# Side-chain substitutions in a nanobody directed at a Veillonellaceae S4 domain protein

Target, an S4 domain protein from Veillonellaceae: MKDIVIKTEKIQLDQFLKWADIVESGGQAGFLIADKKVIVNGEICTVKRKQLVTGDVIIIKDNGKYRLVGAK

Starting nanobody (VHH), numbered sequentially along the chain: QVQLVESGGGLVQAGGSLRLSCTASGYDFSRLNMAWYRQAPGKERELVAAIYTSGGTFYADSVKGRFTISRDNTKNTVSLQMDSLKPEDTAVYYCNALVEYPETGYLELFWGQGTQVTVSS

Predicted starting complex, target first:
């Protein structure tokens, strides 16, 4: 599991995927999310602008497991 | 609701070319992000190329420089030009459309029936 530091309290799912270098663009993020490859806190998420907070666990099928952590 | 009809698959020798085409109906095509996925036997399906409503594109690393995606909004079609084909490109290729539901932000991916591409050595 990789810890990904975010500088804000919240980040949208599509923005997180770019921030973590899982995708190159918001468009690519859309396809990944729509293909049900993204699991947020144990549930498949198909909402592109899902708000994520520190402590959230993100699983990307065939890629990895990530946890959002604060800078402080 | 979104209906997708693919064409252009077939058997081709390595190094050859094929052009896949897909016609979309049942939704405003100008609002669809379009893509091609492929699935080889025994493997997970993978995103091959996408073209967005903005005109921006994405290509998987394995096809960059060999495949070209394009769209024609007047004919409601998306095409995939596949050049320099390799045996590892053998798969069922699916046309895909992505719909965003603006009220909820939900994303839905629609699939065509698929067209077989076989690249012989």
């Amino acid at each position: 599991m990789k810890d990904i530091v975010i500088k804000t309290e919240k980040i949208q799912l599509d923005q997180f995927l770019k921030w973590a270098d899982i995708v190159e663009s918001g468009g690519q993020a859309g396809f990944l999310i729509a293909d049900k490859k993204v699991i947020v806190n144990g549930e498949i998420c198909t909402v592109k602008r899902k708000q994520l907070v520190t402590g959230d666990v993100i699983i990307i099928k065939d890629n990895g497991k990530y946890r959002l952590v604060g800078a402080k | 609701q979104v209906q997708l009809v693919e064409s252009g698959g077939g058997l081709v020798q390595a190094g050859g070319s094929l052009r896949l085409s897909c016609t979309a109906s049942g939704y405003d095509f100008s609002r669809l992000n379009m893509a091609w996925y492929r699935q080889a036997p025994g493997k997970e399906r993978e995103l091959v190329a996408a073209i967005y409503t903005s005109g921006g594109t994405f290509y998987a690393d394995s096809v960059k420089g060999r495949f070209t995606i394009s769209r024609d909004n007047t004919k409601n079609t998306v095409s995939l030009q596949m050049d320099s084909l390799k045996p590892e490109d053998t798969a069922v290729y699916y046309c895909n459309a992505l719909v965003e539901y603006p009220e909820t932000g939900y994303l839905e991916l629609f699939w065509g029936q698929g067209t077989q591409v076989t690249v012989s050595s």

All structures were computed, as was every judgement of whether a change strengthened, weakened or preserved binding; nothing was measured.

## L98P

When L98P was applied to the binder, predicted binding fell sharply. L98, in CDR3, had rested against G30 and F31 of a target helix, whereas the proline candidate could not be placed on the target with confidence. Proline has less reach than leucine and constrains the backbone, and either property may have disturbed this hydrophobic contact.

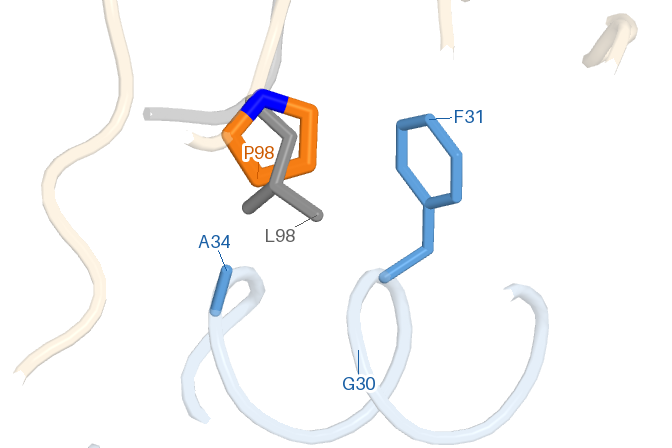
L98P beside target G30, F31 and A34, with the old side chain in gray, the new one in orange and target residues in blue. In every panel, a dashed line is a polar contact in that particular model; the description keeps to bonds found in a majority of the models.

## D28T + N33D

Against the target, the D28T + N33D candidate was predicted to outperform the parent sequence. Both positions lie in CDR1. Residue 28 made no stable contact in either form, and residue 33 lay against target F31 as both asparagine and aspartate. The contacts therefore did not explain the gain, and neither substitution could be credited alone. Both were carried forward in the new parent sequence.

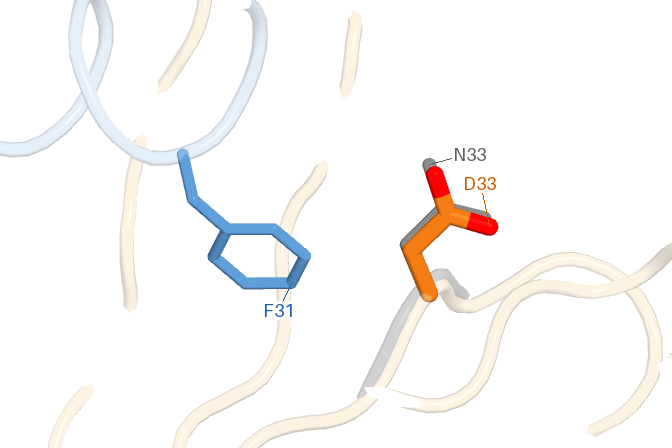
Binder substitution N33D next to target F31.

## L98P + P102A

Once L98P + P102A was introduced into CDR3, the modelled binder held the target far more loosely than the parent sequence did. Leucine 98 had covered target G30, F31 and A34, but proline reached only F31. Residue 102 had no stable contact before or after. Nearby, binder G105 lost its backbone hydrogen bond to target K48, and binder Y106 shifted from target T46 to V47. Given its earlier effect alone, L98P was the likelier cause.

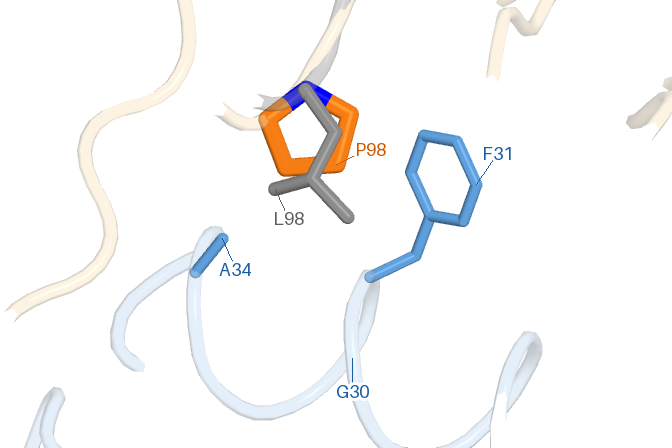
L98P with target residues G30, F31 and A34.

## F58W

F58W left predicted affinity essentially unchanged. In CDR2, phenylalanine had touched target E24 and Q28. Tryptophan, whose ring carries a hydrogen-bond donor, stayed against Q28 and hydrogen-bonded to it, but no longer met E24. The gain and loss may have offset each other, and the parent sequence kept F58.

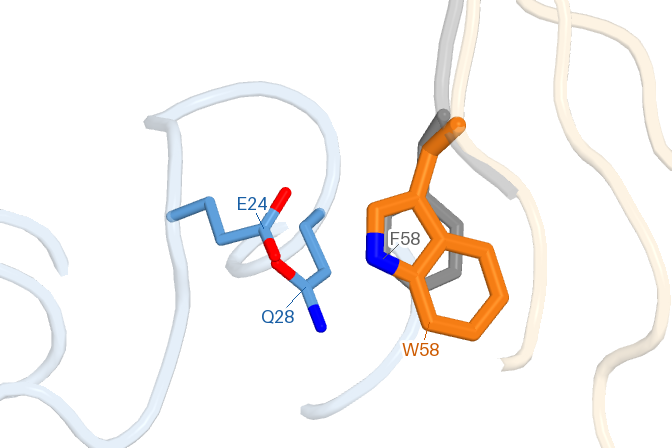
F58W alongside target E24 and Q28.

## Y52P + L109I

For Y52P + L109I, the prediction was a steep drop in binding. Y52, in CDR2, had lain against target G27 and F31 and hydrogen-bonded to the backbone of Q28, while L109, in CDR3, had contacted target F31, A34 and D35. The candidate had no reliable binding arrangement. Proline offers neither an aromatic ring nor a hydroxyl, and isoleucine branches closer to the backbone than leucine, so either substitution could have been responsible.

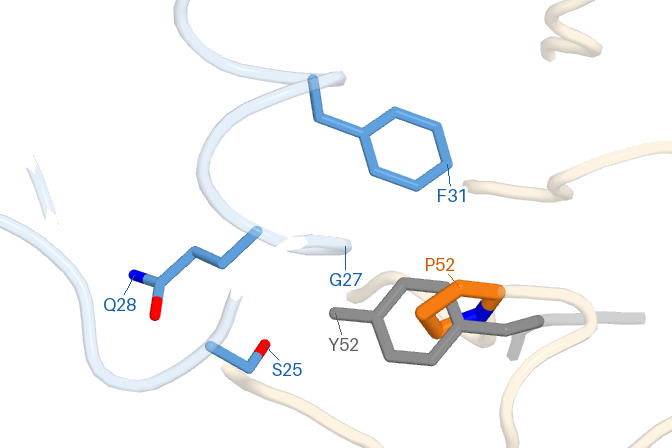
Y52P near target S25, G27, Q28 and F31.

## A35L

The A35L candidate lost much of its predicted affinity. The methyl group of binder A35, in CDR1, had sat against target F31, and with leucine there the complex could no longer be modelled with confidence. The larger side chain probably claimed space needed by the target's ring.

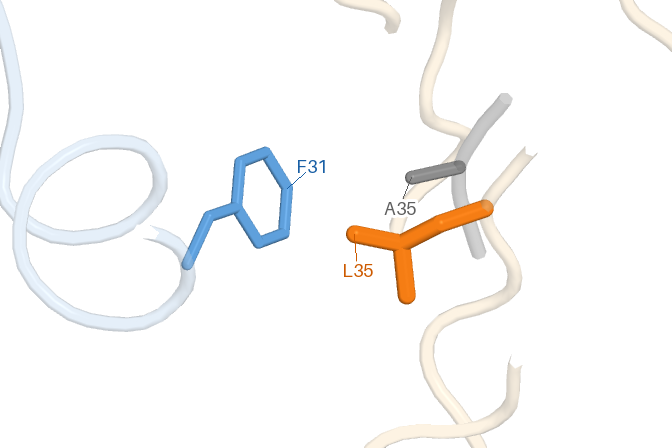
Binder substitution A35L beside target F31.

## A50V

With A50V applied, computed binding went down markedly. This CDR2 residue touched target F31 as both alanine and valine, so no lost contact accounted for the result. As at binder position 35, added bulk may have kept the ring from settling closely into the binder's surface.

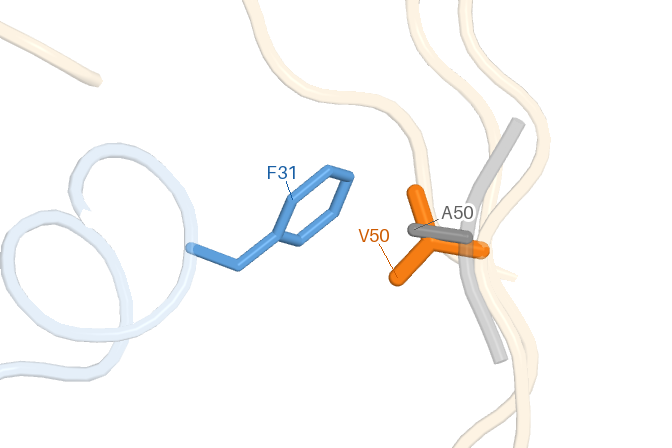
A50V next to target F31.

## F58V + T104K

The F58V + T104K candidate performed far worse than the parent sequence in the predictions. Binder F58 had met target E24 and Q28, whereas T104, in CDR3, only grazed target V47. No dependable model of the complex emerged. Valine may have been too short to replace the aromatic ring, and lysine may have been unwelcome near target K48 and R49, but the effects could not be separated.

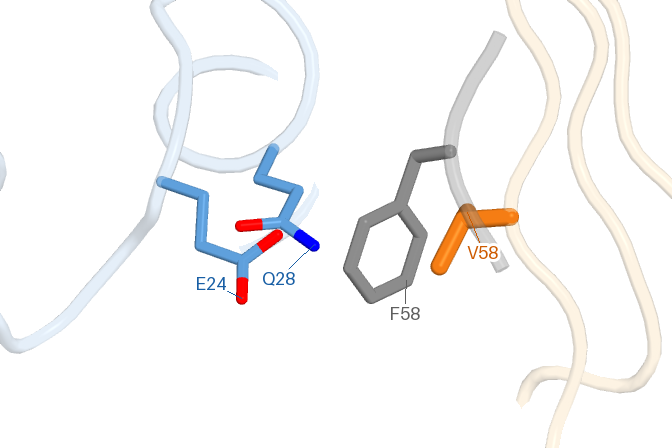
F58V with target residues E24 and Q28.

## F58S + L107I

Once F58S + L107I was made, the binder was expected to grip the target much more weakly, and its placement became uncertain. Serine removed the ring that had met target E24 and Q28. L107, in CDR3, had nestled among target G30, I33, A34 and K48 while forming a backbone hydrogen bond with target T46. Isoleucine is similarly hydrophobic but differently branched and may have fitted poorly, although the loss of binder F58 could also have explained the outcome.

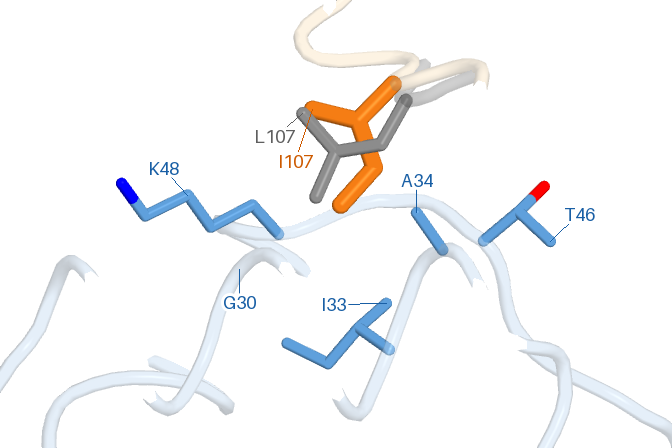
L107I among target G30, I33, A34, T46 and K48.

## L107Q

The effect of L107Q was to lower predicted affinity. Glutamine kept contact with target A34 and K48, but lost G30, I33 and the backbone hydrogen bond to T46. A polar amide was presumably a poor match for this largely nonpolar site, and its altered seating may have drawn the binder's backbone away from the target loop.

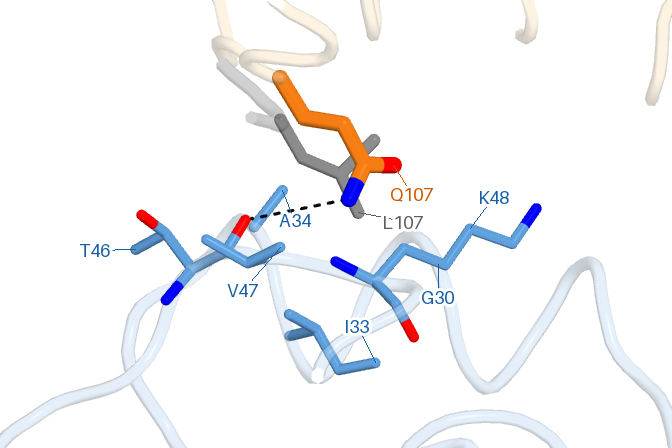
L107Q with target G30, I33, A34, T46, V47 and K48.

## A50L + E100M

The computed verdict on A50L + E100M was that binding was down substantially. Leucine 50 touched target Q28 as well as F31, but binder Y52 lost its own contact with F31, which suggested crowding around the ring. In CDR3, E100 had formed a salt bridge with target R49, whereas the uncharged methionine only brushed target K48 and R49. Crowding agreed with the A50V result, though the lost charge may have contributed.

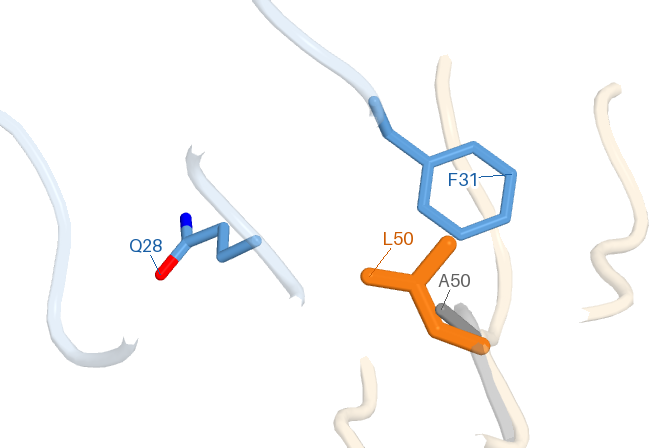
A50L beside target Q28 and F31.

## M34L + Y52N

The M34L + Y52N candidate lost affinity in the model. Binder residue 34, in CDR1, was only marginally in touch with target F31 in either form. Asparagine 52 made no lasting contact, giving up tyrosine's hold on target G27 and F31 and its hydrogen bond to the Q28 backbone. The shorter side chain was the more plausible cause, although it was not tested alone.

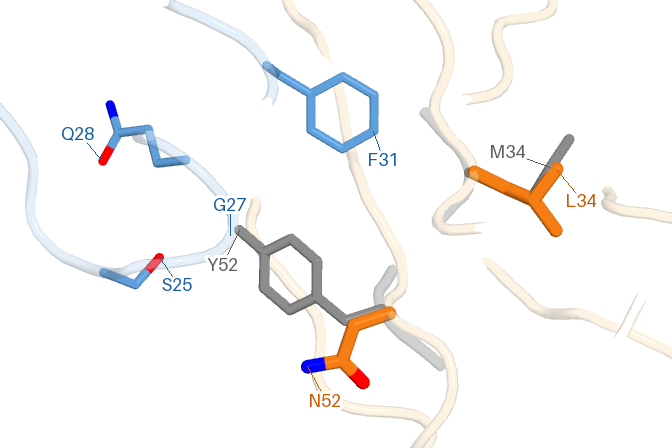
Binder substitutions Y52N and M34L near target S25, G27, Q28 and F31.

## L98Y + P102E

When L98Y + P102E was applied, predicted binding declined. Tyrosine 98 met target G30, F31 and A34 just as leucine had, and binder residue 102 again lacked a stable partner, so the contacts offered no explanation. The rigid ring may have fitted less well, or removing the proline may have loosened CDR3.

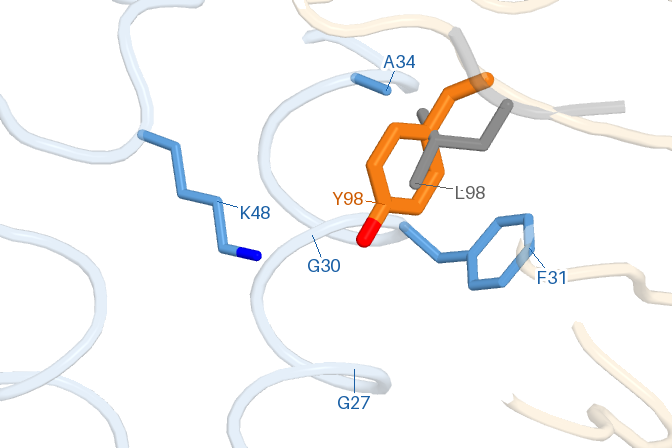
L98Y with target G27, G30, F31, A34 and K48.

## Y106E

Against the target, the Y106E candidate was predicted to do better than the parent sequence. Tyrosine at this CDR3 position had simply leaned on target T46; glutamate preserved that contact and added a hydrogen bond to the same residue. The new bond plausibly accounted for the gain, and a negative charge may also have suited a target loop bearing K48 and R49. Y106E joined D28T and N33D in the parent sequence.

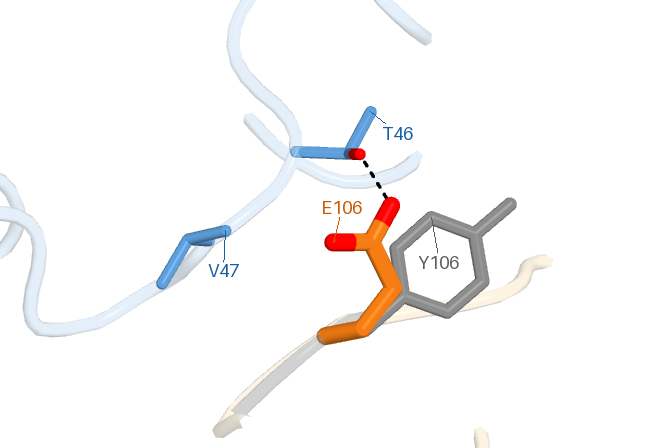
Y106E beside target T46 and V47.

## D33T + E106Y

Once D33T + E106Y was introduced, the modelled grip on the target was far looser than that of the parent sequence. Restoring tyrosine 106 removed its position's hydrogen bond to target T46. Threonine 33 still touched target F31, but the surroundings shifted: binder Y37 and L47 met F31, binder E100 paired with target K48, and binder Y52 lost its hydrogen bond to the target Q28 backbone. Since the loss exceeded the earlier gain from Y106E, D33T probably added to it.

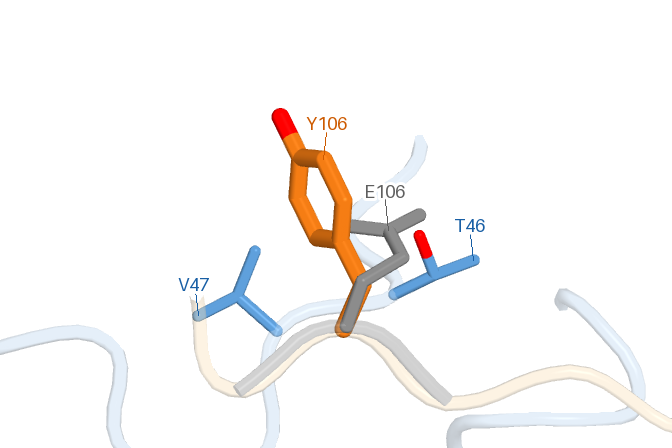
E106Y next to target T46 and V47.

## L109E

L109E reduced predicted affinity severely. Leucine had spanned target F31, A34 and D35, whereas glutamate retained only A34 and brought its negative charge close to D35. Binder E106 also ceased to lie snugly against target T46. New contacts, from binder Y37 to target F31 and D35 and from binder E100 to target K48, did not compensate. Lost hydrophobic cover and charge repulsion were the likely causes.

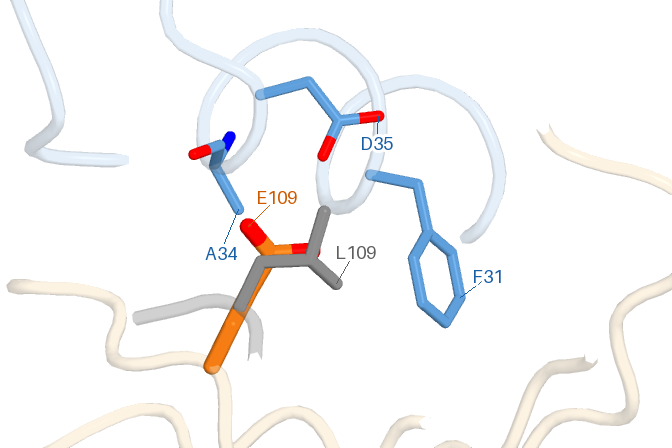
L109E with target F31, A34 and D35.

## A50W + L98V

For A50W + L98V, the call was a large fall in computed binding, and no trustworthy complex was obtained. Binder A50 and L98 had both contacted target F31, with L98 also reaching G30. Tryptophan enlarged a position where smaller additions had already fared badly, while valine shortened the leucine. Either could have spoiled the fit around the ring.

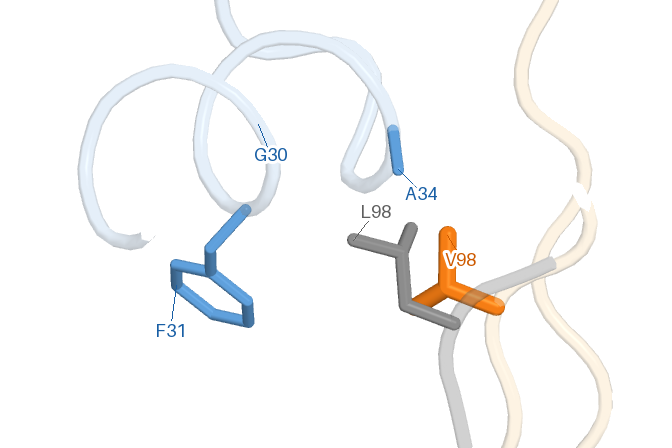
L98V beside target G30, F31 and A34.

## G105A

The G105A candidate kept about the same predicted affinity. Alanine at this CDR3 position preserved glycine's backbone hydrogen bond with target K48 and added a contact with target R49. The site evidently had room for a methyl group but drew no clear benefit from it, and the parent sequence retained glycine.

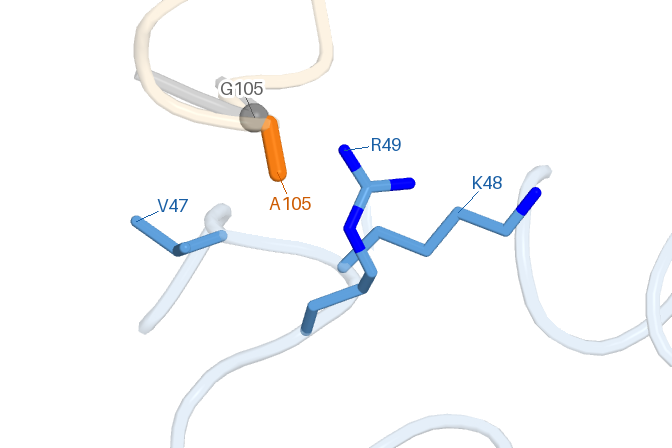
G105A near target V47, K48 and R49.

## L107M

With L107M applied, predicted binding went down. Methionine reproduced leucine's contacts with target G30, I33, A34 and K48, along with the backbone hydrogen bond to T46, so the contacts did not reveal the cause. Its flexible, unbranched chain may have filled the site less snugly. Taken with the glutamine result, this suggested that shape mattered as well as hydrophobicity.

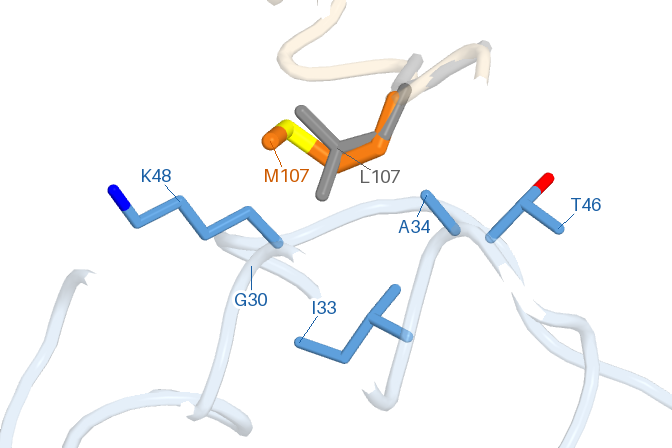
L107M among target G30, I33, A34, T46 and K48.

## The resulting design and the preferences of the target

The best design carried D28T + N33D + Y106E. It was predicted to bind far better than the starting nanobody, although its modelled interface was only moderately confident.

Its sequence was: QVQLVESGGGLVQAGGSLRLSCTASGYTFSRLDMAWYRQAPGKERELVAAIYTSGGTFYADSVKGRFTISRDNTKNTVSLQMDSLKPEDTAVYYCNALVEYPETGELELFWGQGTQVTVSS

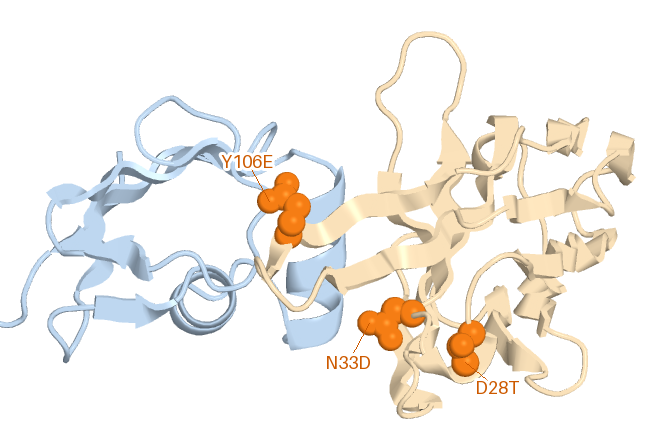
The whole final complex, with the target in pale blue, the binder in pale orange and the side chains that differ from the start as orange spheres.

The predictions favored a close fit around target F31, supplied by binder D33, A35, A50, Y52, L98 and L109. Alanine was preferred at 35 and 50, where every enlargement fared poorly, and leucine at 98 and 109. Tyrosine at 52 and a large aromatic residue at 58 appeared useful near target Q28, although smaller replacements were tested only in pairs. Aspartate at 33 was favored in company with binder T28.

Along the target loop from T46 to R49, the predictions favored backbone hydrogen bonds from binder residues 105 and 107, with glycine or alanine at 105, a hydrogen-bonding glutamate at 106 and leucine at 107. The binder's framework added salt bridges that were never varied: E44 with target K37 and K61, R45 with target D35, and K64 with target E24.

The changes the predictions argued against were extra bulk beside target F31, proline at binder position 98, a polar or more flexible replacement for binder L107, and a negative charge at binder position 109, next to target D35.